# Editing a minibinder against aegerolysin Aa-Pri1

The starting design was a 94-residue minibinder that laid its third strand alongside a strand near the C-terminus of aegerolysin Aa-Pri1, a protein from Hypocreales. All structures and binding outcomes here were computed, not measured.

Target sequence: MAYAQWIILAIYNGLADGSITIKNVNLKLGKFFGESSMDYEMSADRINRKTIVTNETRYVRACGRAHSPSGTEGSLELYQADVKICKIYWSCPWGSKSNEFRIEDHDPTTSQYWVNCGPYSRESGAIGVVTLAIKPAWRYST

Starting binder: QKLTYRREQFGGIPLTMVLNENGNIVELISPFDSSTKTEEDKRLVRRFMRLFAESWNRSDPEGREALLEQMRRDAKEAADSIEALRRMVRSLAQ

The binder's Val26, Leu28 and Ser30 made backbone hydrogen bonds with the target's Thr142, Tyr140 and Trp138, respectively. Its first helix covered the target's Trp138, Arg139 and Tyr140, while the loop after the third strand reached the target's Trp114 and Lys135. Each design below was compared with the reference, the best design up to that point.

## Y5R

Y5R came out behind the starting design in the prediction. On the binder's first strand, arginine lay against the target's Thr109, as tyrosine had. Elsewhere, hydrogen bonds disappeared between binder Glu27 and target Ser141, and between binder Ser34 and target Gly14. Trading a flat ring for a flexible, charged chain may have shifted how the binder sat, and the edit was dropped.

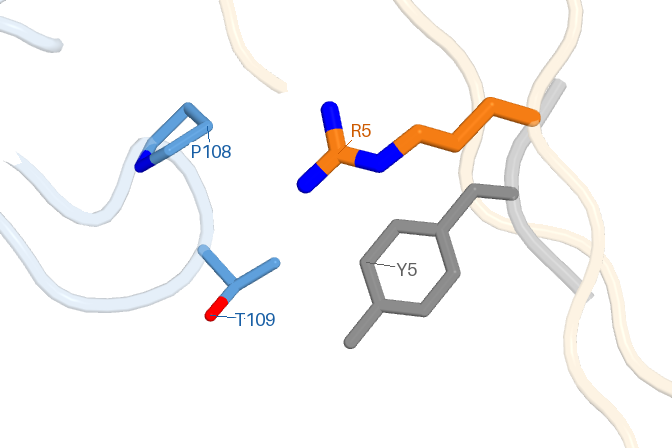
Y5R near the target's Pro108 and Thr109, with the old side chain in gray, the new one in orange and target residues in blue. The close-ups each come from a single predicted structure, whose polar contacts are dashed; the text goes by what most predictions agree on, which may be fewer bonds.

## E27S + M49I

With E27S + M49I, the binder was far less likely to bind, by the model, and had no reliable placement. Binder Glu27 had formed a salt bridge with the target's Arg139 and a hydrogen bond with Ser141. Met49, on the binder's helix, had touched the target's Trp138, Arg139 and Tyr140. Serine has little reach, and branched isoleucine cannot follow methionine's shape, so either could have been responsible. Neither was kept.

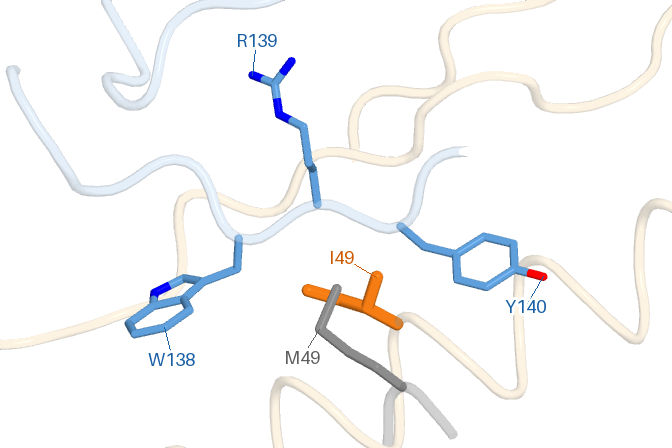
M49I beside the target's Trp138, Arg139 and Tyr140.

## L28Q

L28Q fell far behind in the prediction and was discarded. Binder Leu28 had paired with the target's Tyr140 through its backbone, but the model could not settle on a complex for the variant. Glutamine offers the same backbone groups, so the hydrophobic side chain probably mattered in another way, perhaps by holding the strand in place within the binder.

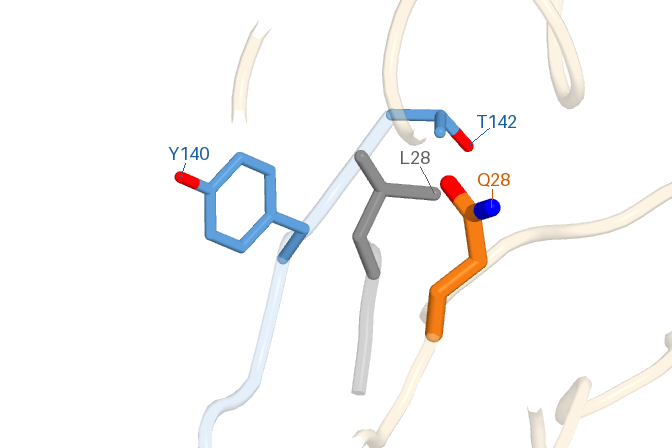
L28Q with the target's Tyr140 and Thr142.

## T16L + E27Q

T16L + E27Q made the binder far more likely to bind, by the model, and became the new reference. On the binder's second strand, Thr16 had made no lasting target contact, whereas leucine nestled against the target's Pro108 and Trp114. Such rings are natural partners for a hydrophobic side chain.

Binder Gln27 gave up glutamate's contacts with the target's Arg139 and Ser141. It instead touched the target's Thr109 and hydrogen-bonded to its backbone, a role suited to an amide. The binder's Val18 also reached that threonine, and its Ile29 reached the tryptophan. The gain cannot be assigned to either edit alone, but it showed that the original salt bridge was dispensable in this combination.

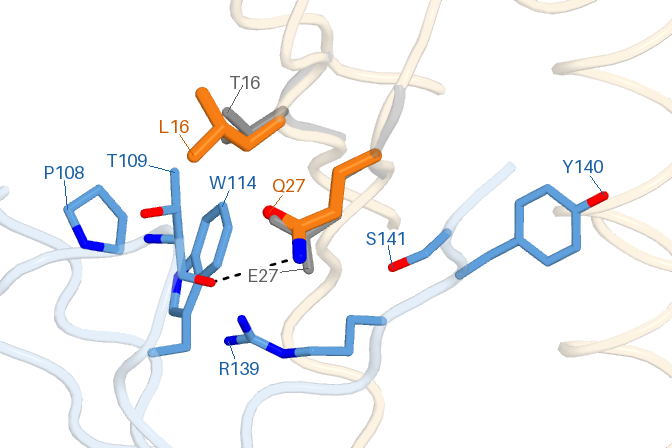
T16L + E27Q with the target's Pro108, Thr109, Trp114 and Arg139, the old binder laid onto the new pose.

## L28M + F32W

The prediction put L28M + F32W far behind the new reference, with no trustworthy pose. Binder Leu28 had sat in the paired strand, and loop residue Phe32 had rested on the target's Trp138. Both replacements were hydrophobic, which suggests that shape mattered too, though the culprit could not be singled out. Both were dropped.

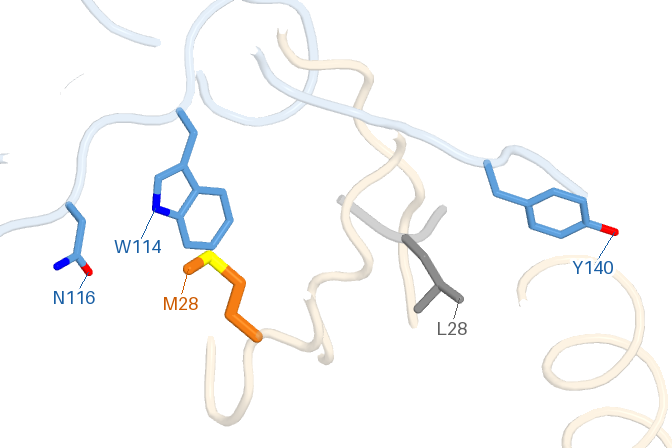
L28M near the target's Trp114, Asn116 and Tyr140, with the variant laid onto the earlier design's pose.

## M49R

By the model, M49R was much less likely to bind, so methionine stayed. Binder Met49 had spanned the target's Trp138, Arg139 and Tyr140, and the variant could not be placed with confidence. Arginine would bring a positive charge into an aromatic patch that already had one, a plausible reason for the loss.

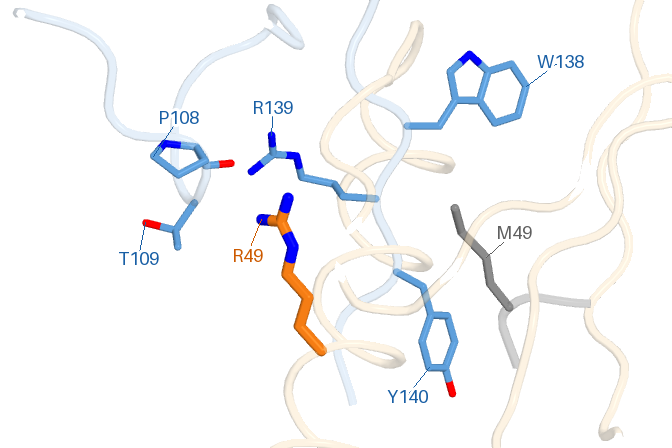
M49R near the target's Trp138, Arg139 and Tyr140, with the variant laid onto the earlier design's pose.

## I25S + R46E

I25S + R46E came out about level in the prediction, and the reference stood. Serine kept the hydrogen bond from the backbone of binder position 25 to the target's Thr142. On the binder's helix, Glu46 touched the target's Trp138 as Arg46 had, despite the reversed charge. Neither contact seemed to need a particular side chain.

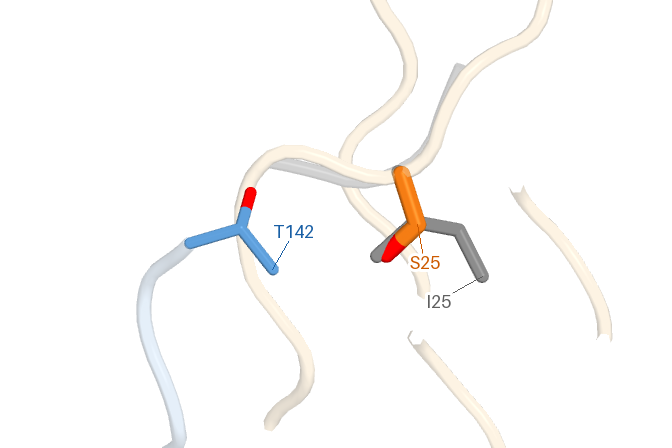
I25S beside the target's Thr142.

## F32Y + A53V

F32Y + A53V landed far behind in the prediction and was set aside. Binder Phe32 had leaned on the target's Trp138 and binder Ala53 on its Tyr140, but no dependable complex emerged after the edits. An added hydroxyl or a branched side chain in the helix may have crowded these rings; the pair could not show which.

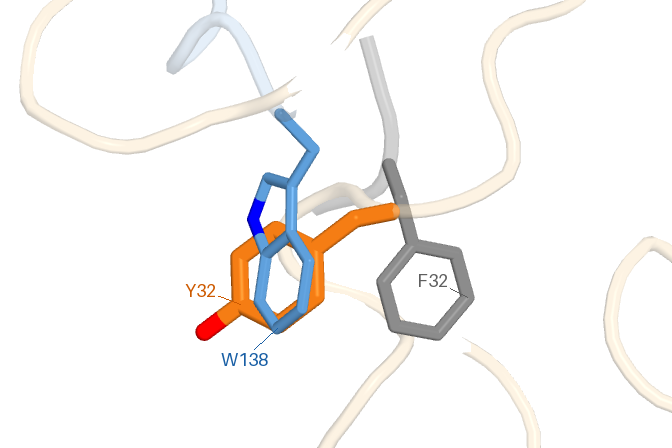
F32Y beside the target's Trp138, with the variant laid onto the earlier design's pose.

## K42F

K42F left the binder far less likely to bind, by the model, and was not kept. Lys42, on the binder's helix, had lain against the target's Trp138. Lysine can drape its flexible chain over a ring while keeping its charge in water. A rigid phenyl group may not have fitted there, although the variant gave no reliable pose to inspect.

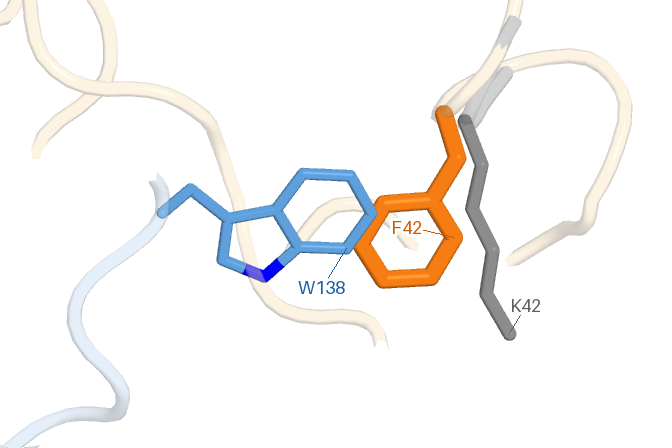
K42F beside the target's Trp138, with the variant laid onto the earlier design's pose.

## P31A

P31A came out ahead in the prediction and was carried into the reference. In the binder's loop, alanine touched the target's Trp114 and Lys135 just as proline had, while binder Val18 lost its contact with the target's Thr109. The contacts did not explain the gain. Removing proline's ring may have let the loop settle more comfortably.

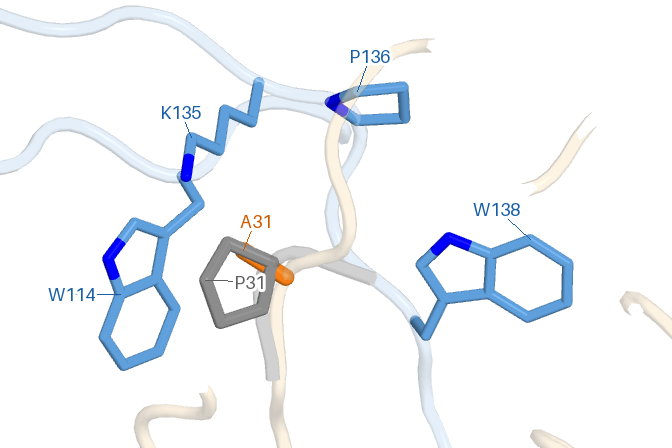
P31A among the target's Trp114, Lys135, Pro136 and Trp138.

## P14D + L15V

Against the updated reference, P14D + L15V was less likely to bind, by the model. On the binder's second strand, position 14 still met the target's Trp114 and position 15 still only grazed it. Binder Ile29 gained a contact with the target's Thr109. Aspartate's charge may have suited the tryptophan face less well than proline's ring, but the valine could also have contributed. Neither edit was retained.

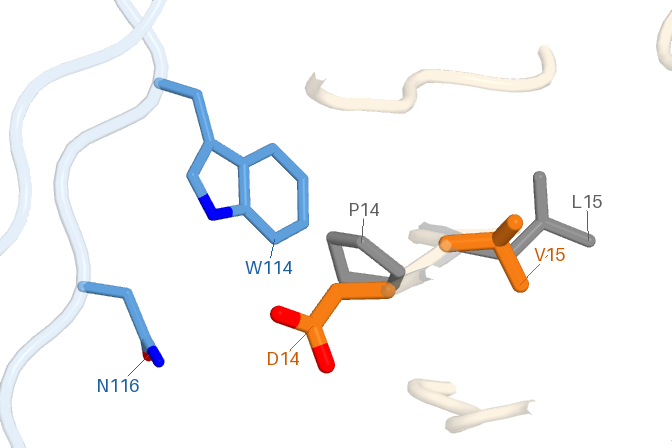
P14D + L15V near the target's Trp114 and Asn116.

## A31E + E54F

A31E + E54F trailed far behind in the prediction and was dropped. Binder Glu31 kept alanine's contacts and added a salt bridge to the target's Lys135, and binder Ile29 reached the target's Thr109. On the binder's helix, Glu54 had brushed the target's Tyr140, while phenylalanine found no steady partner. Glutamate beside a tryptophan, or an unpartnered aromatic ring, may have cost more than the salt bridge returned.

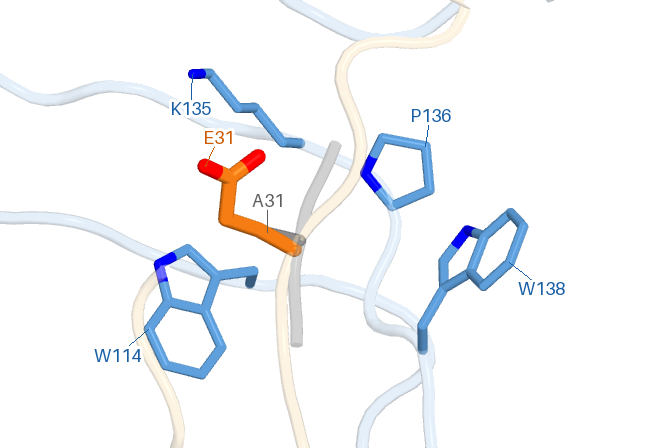
A31E among the target's Trp114, Lys135, Pro136 and Trp138.

## I29L

The model rated I29L less likely to bind, so isoleucine remained. On the binder's third strand, Ile29 had touched both Trp114 and Arg139 of the target, while leucine reached only the tryptophan. Isoleucine branches closer to the backbone, which probably helped it bridge the two and also suits a strand.

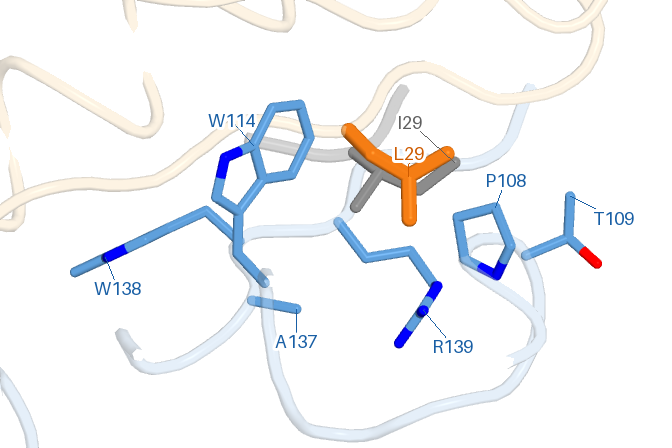
I29L with the target's Thr109, Trp114, Trp138 and Arg139.

## V26N + A31W

In the prediction, V26N + A31W finished far behind, and the reference was unchanged. Binder Asn26 preserved valine's backbone bonds to the target's Thr142. Binder Trp31 touched the target's Trp114 but no longer its Lys135, and binder Gln27 lost its bond to the target's Thr109. The large ring may have displaced the loop, though asparagine is also a poorer strand former than valine.

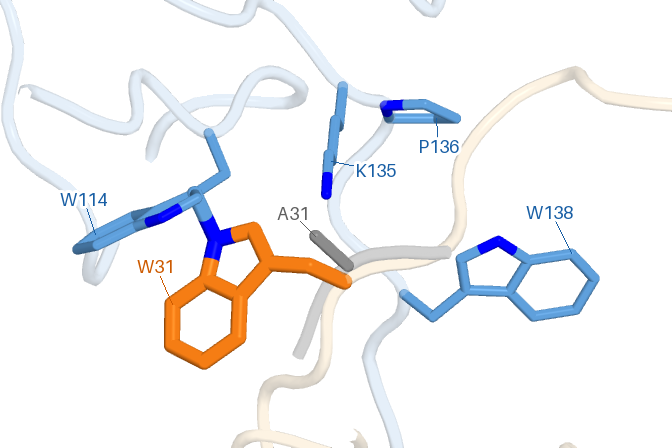
A31W among the target's Trp114, Lys135, Pro136 and Trp138.

## S30R + D33N

S30R + D33N came out behind in the prediction and was not adopted. Binder Arg30 kept the backbone pairing with the target's Trp138. Binder Asp33 had only skimmed the target's Tyr12, Gly14 and Lys135, and asparagine held no stable contact. Nearby, binder Phe32 gained packing and a backbone bond with the target's Pro136, while the target's Arg139 exchanged binder Ile29 for Gln27. This reshuffling hinted at a shifted fit, which either edit could have caused.

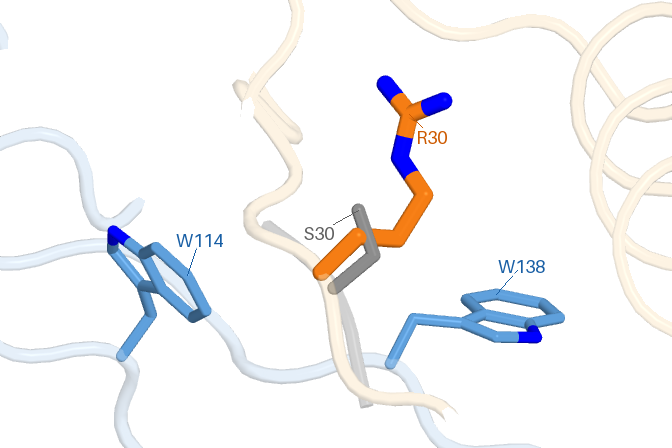
S30R near the target's Trp114 and Trp138.

## S30F

With S30F, the binder was far less likely to bind, by the model, and the edit was dropped. Its backbone pairing with the target's Trp138 survived. New contacts even appeared, from binder Ile29, Phe32 and Ser35 to the target's Ala137, Trp138 and Tyr12, respectively. However, binder Gln27 lost its bond to the target's Thr109, and binder Ala31 left the target's Lys135. As perhaps with arginine, a bulky side chain here seemed to push the interface into a less favorable arrangement.

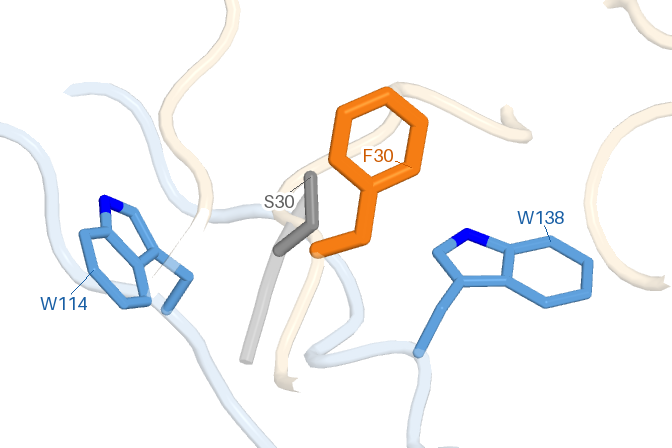
S30F near the target's Trp114 and Trp138.

## What this target wants from a binder

The best design carried T16L + E27Q + P31A. It came out far ahead of the start in the prediction, with a confidently modelled interface.

Final binder: QKLTYRREQFGGIPLLMVLNENGNIVQLISAFDSSTKTEEDKRLVRRFMRLFAESWNRSDPEGREALLEQMRRDAKEAADSIEALRRMVRSLAQ

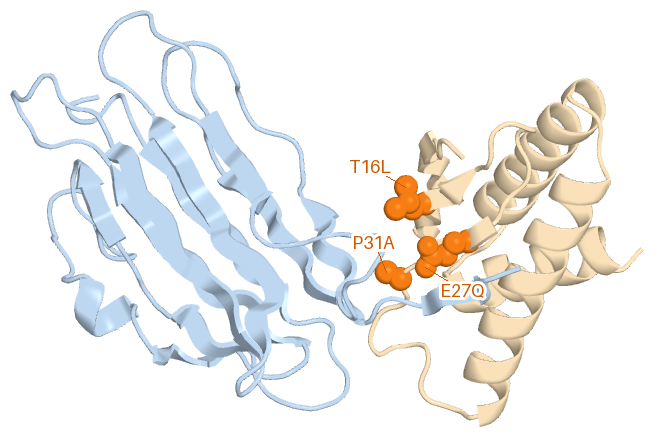
The whole final complex, with the target in pale blue, the binder in pale orange and the side chains changed from the start as orange spheres.

The predictions favor a binder strand that pairs with the target's Trp138, Tyr140 and Thr142. Side chains matter even where the bonds come from the backbone: the model preferred leucine at binder position 28 and a small serine at 30. Around the target's Pro108, Thr109 and Trp114, it favored the binder's Leu16 and Gln27 together, along with Tyr5, Ile29 and a compact Ala31.

Over the target's Trp138 and Tyr140, the predictions favor keeping the binder's flexible Lys42 and uncharged Met49. Binder Phe32 and Ala53 also look worth keeping, though they were changed only in paired edits. Binder positions 25 and 46 appeared tolerant.

The predictions argue against bulky side chains at binder positions 30 and probably 31, glutamine at 28, phenylalanine at 42 and arginine at 49. Salt bridges were a poor guide: one was lost in a design that gained greatly in the prediction, and another appeared in a design that fell far behind.